# Editing a nanobody against a Nitrospinota coiled-coil protein

The starting design was a nanobody (VHH) resting against the helices of its target, a coiled coil domain-containing protein from Nitrospinota. All structures and binding outcomes here were predicted by computation, and none was measured in an experiment.

Target sequence: MEWAFSCFREFKNNIVVKKKEKRMNSKNVHIKNMREQLENWETEIDQLKEKTGQVNAETQVKYYKQIEDLRLLQKEARQKLSELSNAGDEGWESLKQDVGSAYENIKTTLTKTQKAFKEGLNENKEK

Starting nanobody: QVQLQESGGGLVQAGGSLRLSCAASGNIDGFGRMGWYRQAPGKEREFVAAILSSGRANYADSVKGRFTISRDNAKNTVYLQMNSLKPEDTAVYYCASGFHGYWGQGTQVTVSS

Here is the predicted structure of the unmutated complex.
């Protein structure tokens, strides 16, 4: 009977340890993926700024503000991601939602800006 | 918390080459993307090249095929090899990290015709 209880406790502890390792690995993969996405967006913003320099002055003014806003959104998202990467289990889900909202803001704003910029270039080129 | 120091700038004839270095020190915890930017007098700072944590590199159209970015993670140093230099490459070159939160002091590159 003592042997059976000891074996059950060891089995139960092993399940808890494996579950915690799976959660930690999932968190690390999530952080890595989010970090890489932020790096990709930083490059896209740099490239958008570069192309803005190749259009007329009126068009440049329209997009400089949007690019500044995007860089601010990126800075805020990076700060939230850093907080998430240091979070314990208790704060994780709330910070993950905050990071997700910040990322959706960047994605939406960047996509709109790139589309509007591309459409503006095509219209000028067609003239 | 992070300190960036550029070096390798100078005066060079058109068609020449320079190699810039950016040594990073301090708490570089988890940050991977490093970039080079440049600013000519009277112009806005512009993107030149970046190297991501994955090792992938990206370049401005104006420097593709002439410039190569690389990194040595053991030395926490990023390099910009600049070949076939043109007078329009004349600028102060800055190394940057942390979504432009950490910048070096800049190094002057002057390309004479």
């Amino acid at each position: 009977m003592e042997w059976a209880f000891s074996c059950f406790r060891e089995f139960k502890n092993n399940i808890v340890v494996k579950k915690k390792e799976k959660r930690m690995n999932s968190k690390n993969v999530h952080i890595k993926n989010m970090r890489e996405q932020l790096e990709n967006w930083e490059t896209e913003i740099d490239q958008l700024k570069e192309k803005t320099g190749q259009v007329n002055a009126e068009t440049q003014v329209k997009y400089y503000k949007q690019i500044e806003d995007l860089r601010l959104l990126q800075k805020e998202a990076r700060q939230k991601l850093s907080e998430l990467s240091n979070a314990g289990d208790e704060g994780w889900e709330s910070l993950k939602q905050d990071v997700g909202s910040a990322y959706e803001n960047i994605k939406t704003t960047l996509t709109k800006t790139q589309k509007a910029f591309k459409e503006g270039l095509n219209e000028n080129k067609e003239k | 918390q992070v300190q960036l120091q550029e070096s390798g700038g100078g005066l060079v004839q058109a068609g020449g080459s320079l190699r810039l270095s950016c040594a990073a020190s301090g708490n570089i915890d988890g940050f991977g993307r490093m970039g080079w930017y440049r600013q000519a007098p009277g112009k806005e700072r512009e993107f030149v090249a970046a190297i991501l944590s994955s090792g992938r590199a990206n370049y401005a159209d104006s420097v593709k095929g002439r410039f190569t970015i690389s990194r040595d993670n053991a030395k926490n140093t990023v390099y910009l090899q600049m070949n076939s230099l043109k007078p329009e490459d004349t600028a102060v070159y800055y190394c940057a990290s942390g979504f432009h939160g950490y910048w070096g002091q800049g190094t002057q590159v002057t390309v004479s015709s």

Residues are numbered sequentially along each chain, without an antibody numbering scheme.

The binder's CDR1 loop placed R33 against an acidic patch formed by target E39, E42 and D46. CDR2 lay along target E39, N40 and T43, while CDR3 reached target L38, E42, R71, Q74 and R78. The binder's framework also took part, with Y37 and F47 against target D46 and E44 against target Y64. Each design was made from the current lead, meaning the best design so far, initially this one.

## 1. S53Y and F99R

Binder S53, in CDR2, had hydrogen-bonded to target E39, and binder F99, in CDR3, had rested against target L38, E42, Q74 and R78. With tyrosine and arginine in their places, predicted affinity was far lower, and the edits were dropped.

No reliable bound arrangement emerged. Tyrosine may have crowded a site suited to serine, or arginine may have been repelled by target R78.

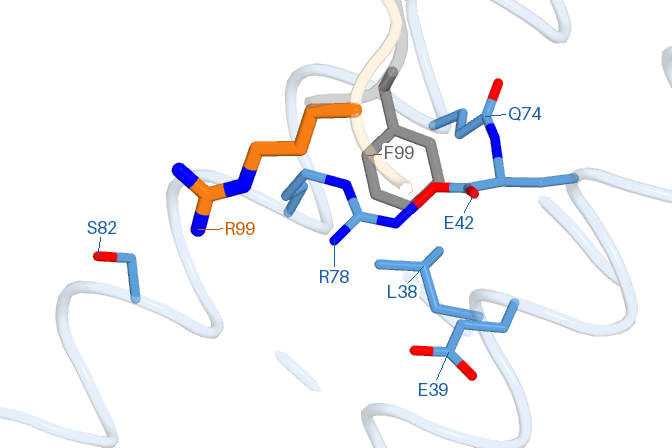
F99R is shown near target L38, E42, Q74 and R78, with the old side chain gray, the new one orange and target residues blue. Throughout, dashed lines are the polar contacts of just the one model drawn; a bond that most other predictions lack is treated as absent in the text.

## 2. R33M and R56N

Binder R33 had formed salt bridges with target E42 and D46, hydrogen-bonded to T43 and leaned on E39. Binder R56, in CDR2, had hydrogen-bonded to target N40. Replacing both was expected to hurt greatly, so the current lead stayed.

The variant could not be placed with confidence. Methionine keeps much of arginine's length but cannot form salt bridges, a plausible cause, although R56N may have contributed.

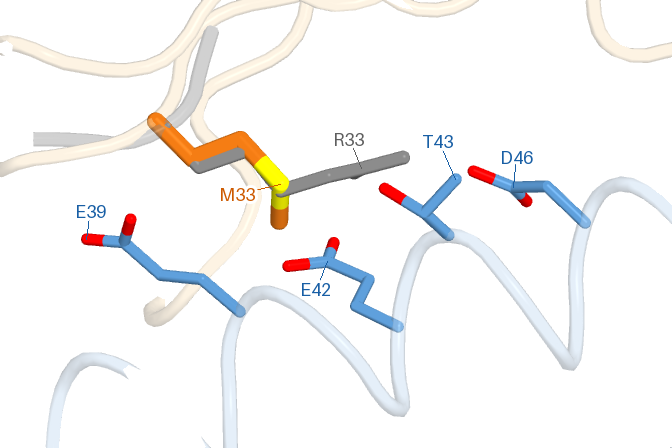
R33M is laid onto the earlier design's pose beside target E39, E42, T43 and D46.

## 3. G32A and R33F

In the binder's CDR1, G32 had only grazed target E39, while R33 had engaged the acidic patch. Predicted affinity fell steeply with alanine and phenylalanine, and neither was kept.

How this variant would sit was uncertain. A nonpolar ring is probably a poor partner for clustered carboxylates, and losing glycine could also have restricted the loop's shape.

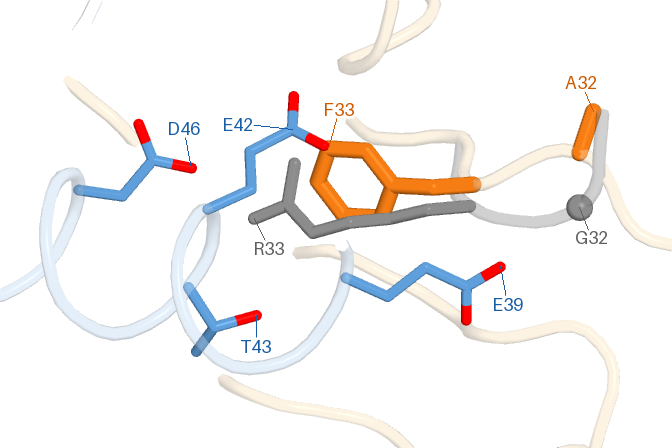
R33F and G32A are overlaid on the earlier pose, near target E39, E42, T43 and D46.

## 4. R33I and G98R

This design put isoleucine in place of the binder's salt-bridging R33, and arginine at G98 in CDR3, which had brushed target R78. The pair gave much lower predicted affinity and was discarded.

There was no trustworthy complex to inspect. The binder's net charge was preserved, suggesting that where a charge sits matters: arginine had left an acidic neighborhood for one beside target R78.

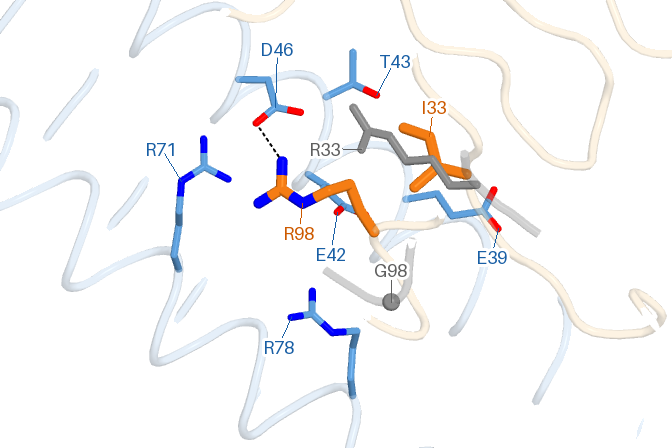
R33I and G98R appear with target E39, E42, D46, R71 and R78.

## 5. R33L and L52S

Binder R33, the partner of target E42 and D46, became leucine, and binder L52, which had lain against target E39 from CDR2, became serine. These edits were expected to hurt severely and were left behind.

The binding geometry was unresolved. Leucine could not supply arginine's polar bonds, and the small serine probably gave up some packing as well.

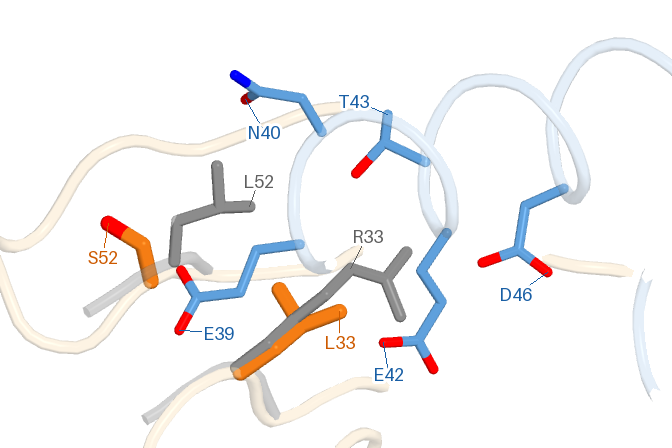
R33L and L52S are superimposed on the earlier pose beside target E39, N40, E42, T43 and D46.

## 6. L52F and R56Q

Both edits fell in the binder's CDR2, where L52 had touched target E39 and R56 had bonded to target N40. Predicted affinity was lower, leaving the current lead unchanged.

Binder F52 spread across target E39, N40 and T43, while Q56 made no lasting contact. Binder F99 gained a backbone hydrogen bond to target E42, but S53 lost its backbone bond to target E39. The larger ring may have displaced the loop, although its effect was not isolated.

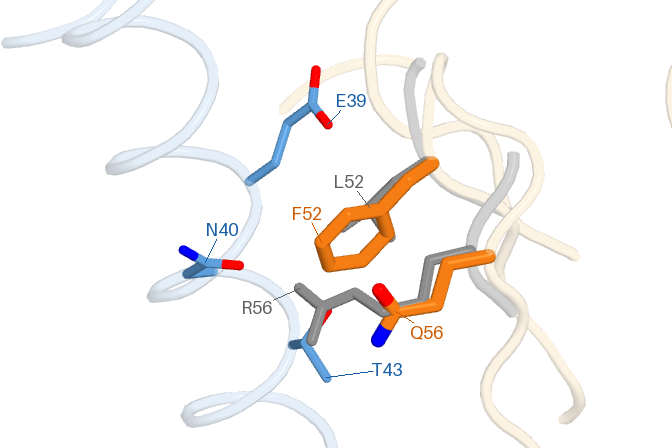
L52F and R56Q are shown with target E39, N40 and T43.

## 7. L52V and N58Y

Binder L52 had rested on target E39, and N58, also in CDR2, on target T43. Valine and tyrosine left predicted affinity about the same and were not adopted.

Each new residue kept its predecessor's partner, suggesting some tolerance at both sites. Binder F99 lost its packing against target R78, and H100 its hydrogen bond to target R71, without evident net cost.

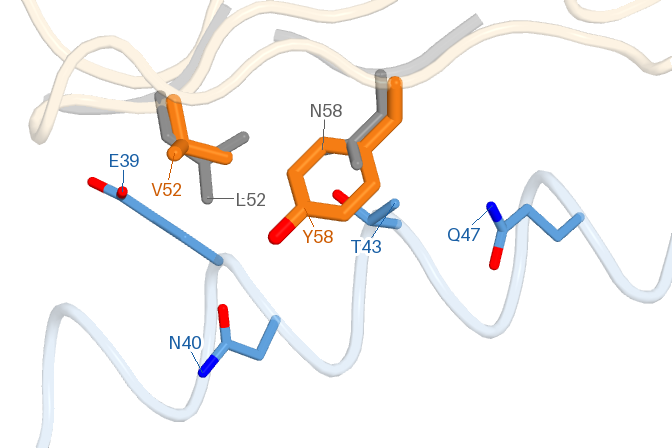
L52V and N58Y appear beside target E39, N40, T43 and Q47.

## 8. R33P and G98F

Proline replaced binder R33 at the acidic patch, and phenylalanine replaced binder G98, which had skimmed target R78. A large drop in predicted affinity ruled the pair out.

No dependable pose was found. Proline removes the charge and constrains the backbone, while phenylalanine needs far more room than glycine, so either could have disrupted the fit.

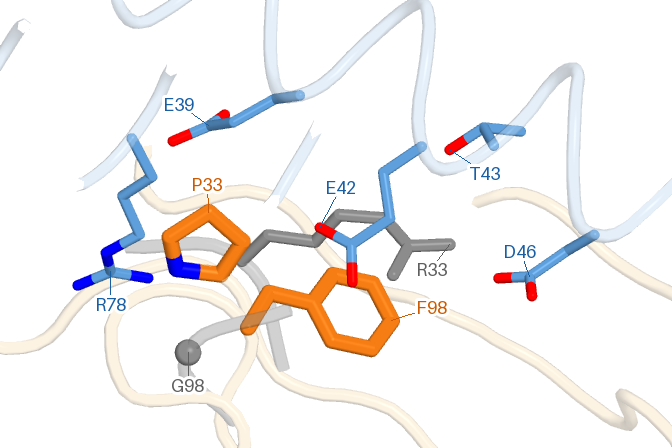
R33P and G98F are laid onto the earlier pose with target E39, E42, D46 and R78.

## 9. R33N and F99E

Binder R33 had paired with target E42 and D46, and binder F99 had nestled among target L38, E42, Q74 and R78. The change to asparagine and glutamate was expected to hurt badly, and the current lead held.

The modelled complex was too uncertain to assign contacts. Neutral, short asparagine probably could not stand in for arginine. Glutamate might have attracted target R78, but it also removed a ring and risked repelling target E42.

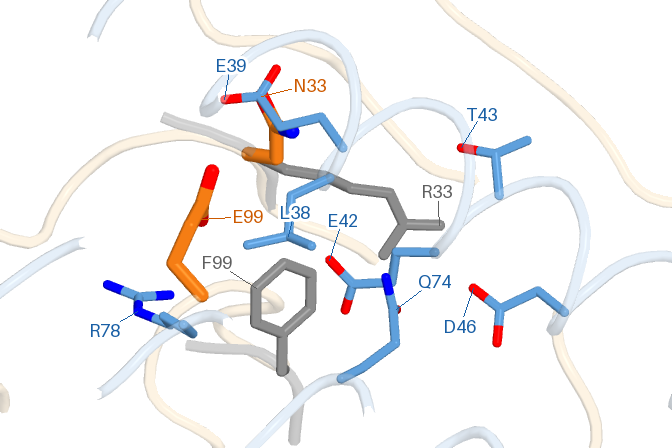
R33N and F99E are overlaid on the earlier pose near target L38, E42, D46, Q74 and R78.

## 10. R33K and L52P

Here lysine took over from binder R33 opposite the target's acids, and proline from binder L52 beside target E39. Predicted affinity was far lower, so neither edit was retained.

No convincing placement emerged despite the conserved charge. Lysine may have lacked the hydrogen-bonding geometry of arginine's flat guanidinium group, but proline could equally have distorted CDR2.

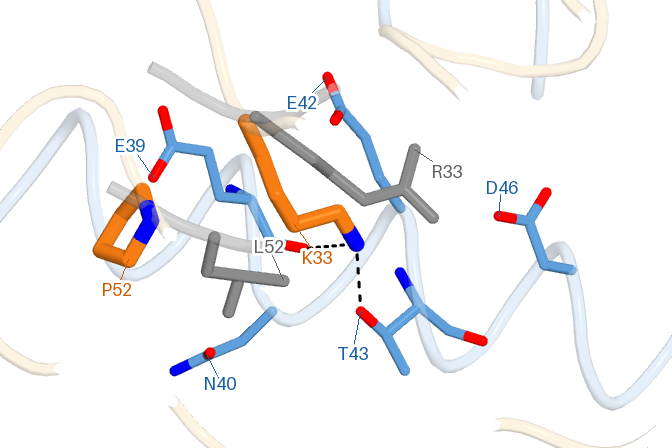
R33K and L52P are shown with target E39, N40, E42, T43 and D46.

## 11. G98S and G101D

In the binder's CDR3, G98 had lightly touched target R78, and G101 had made no consistent contact. Serine and aspartate were together expected to help, and this design became the current lead.

Binder D101 formed a salt bridge with target R78, while S98 grazed target E42 and R78. Binder F99 gained a backbone hydrogen bond to target E42, and H100 let go of target R71. The new charge pair was a likely contributor, though replacing flexible glycines may also have steadied the loop.

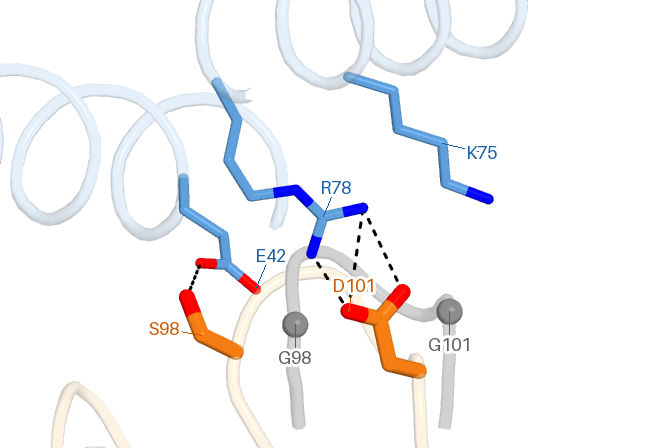
G101D and G98S appear beside target E42, K75 and R78.

## 12. N58F and F99Y

Binder N58 had leaned on target T43. Binder F99 had packed against target L38, Q74 and R78, with a backbone hydrogen bond to E42. Predicted affinity was essentially unchanged by the edits, and design 11 remained the current lead.

Binder F58 still touched target T43. Binder Y99 kept the backbone bond but packed against target Q74 and K75, suggesting that another aromatic ring could serve with somewhat different neighbors.

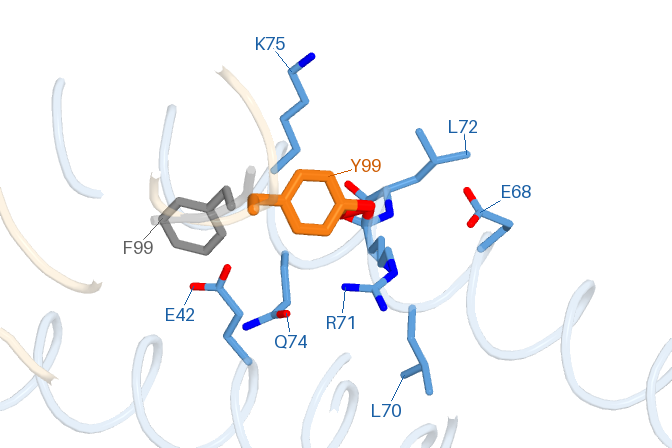
F99Y is shown among target residues including E42, R71, Q74 and K75.

## 13. G30D and N58G

Binder G30, in CDR1, had lacked a regular target partner, whereas N58 had contacted target T43. With aspartate and glycine, predicted affinity was higher, and both edits were carried into the current lead.

Binder D30 made no sustained contact, and G58 only brushed target T43 and Q47. New packing appeared elsewhere: binder R33 on target T43, binder F47 on target Q47, and binder L52 on target N40. Removing the side chain at 58 may have let the surfaces settle closer, but an indirect effect of D30 could not be excluded.

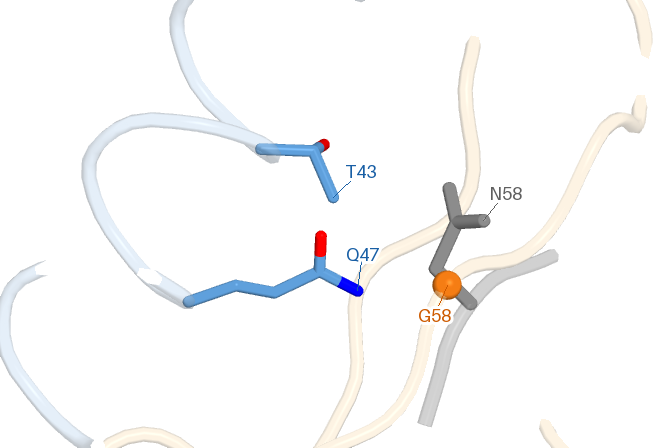
N58G appears with target T43 and Q47.

## 14. L52F and S98T

In the current lead, binder L52 lay against target E39 and N40, and binder S98 hydrogen-bonded to target E42. Enlarging both was expected to hurt, so design 13 stood.

Binder T98 kept the hydrogen bond, and F52 touched target E36, E39, N40 and T43. Binder R56 gained a salt bridge with target E36, while packing against target T43 passed from binder R33 to F47. As in design 6, phenylalanine may have disturbed its neighbors despite its broader contact, though threonine could have shared the blame.

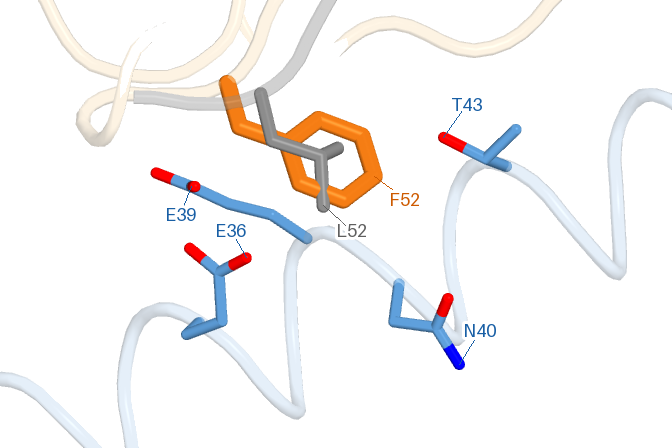
L52F is shown beside target E36, E39, N40 and T43.

## 15. S54P and R56A

In the binder's CDR2, S54 had hydrogen-bonded to target E36, and R56 to target N40. Proline and alanine made little difference to predicted affinity and were not carried forward.

Binder P54 rested against target E36, and A56 had no stable partner. Binder S53 lost its hydrogen bonding to target E39, which binder S98 now bonded to and packed against. The like-charge approach to target E50 shifted from binder E46 to D61. The lost bonds were apparently dispensable or compensated.

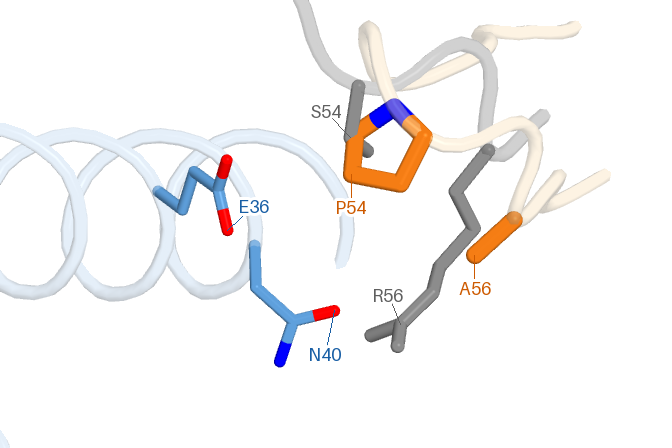
S54P and R56A appear with target E36 and N40.

## 16. S53A and G58S

Binder S53 had hydrogen-bonded to target E39 through both backbone and side chain, while binder G58 had skimmed target T43 and Q47. Predicted affinity came out lower with alanine and serine, and the current lead was retained.

Binder A53 lost steady contact, and S58 remained marginal. Binder L52 lost its packing on target N40, S54 lost its bond to target E36, and S98 switched its bond from target E42 to E39. Since design 15 tolerated losing the S53 bonds, a wider loosening of CDR2 seemed a better explanation than those bonds alone.

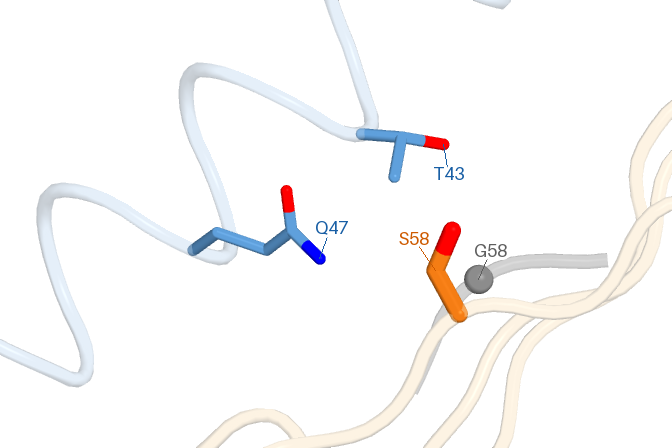
G58S is shown near target T43 and Q47.

## The final design

Design 13 was the best overall, carrying G30D, N58G, G98S and G101D. Its interface was confidently modelled, and its predicted affinity was far higher than the starting design's.

Final nanobody: QVQLQESGGGLVQAGGSLRLSCAASGNIDDFGRMGWYRQAPGKEREFVAAILSSGRAGYADSVKGRFTISRDNAKNTVYLQMNSLKPEDTAVYYCASSFHDYWGQGTQVTVSS

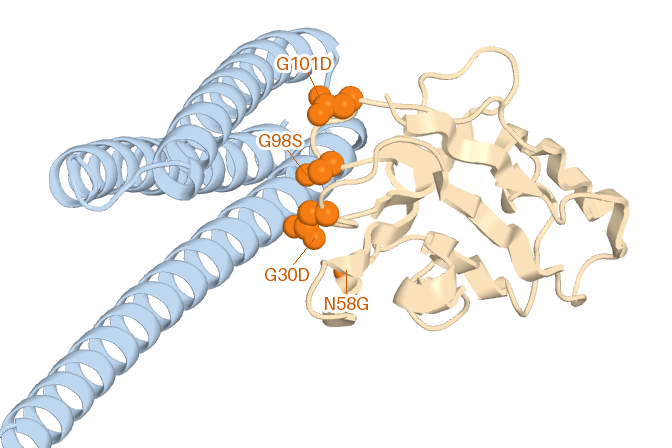
The whole final complex shows the target in pale blue and the binder in pale orange, with side chains that differ from the start as orange spheres.

## What this target wants from a binder

The predictions favored locally matched charges: binder R33 against target E42 and D46, and binder D101 against target R78. They also favored an aromatic residue at binder 99, a modest aliphatic one such as leucine or valine at 52, and serines at 53 and 98 facing target E39 and E42. Glycine at binder 58 belonged to the best combination, although aromatic residues were tolerated in place of the original asparagine. Framework Y37 and F47 supported the interface around target D46 but were never varied, while binder 54 and 56 appeared more permissive.

The predictions argued against replacing binder R33, putting a charge at 99, placing phenylalanine at 52, or adding bulk at 53 or 98. Because all edits came in pairs, each of these preferences remained an inference about what contributed to predicted affinity.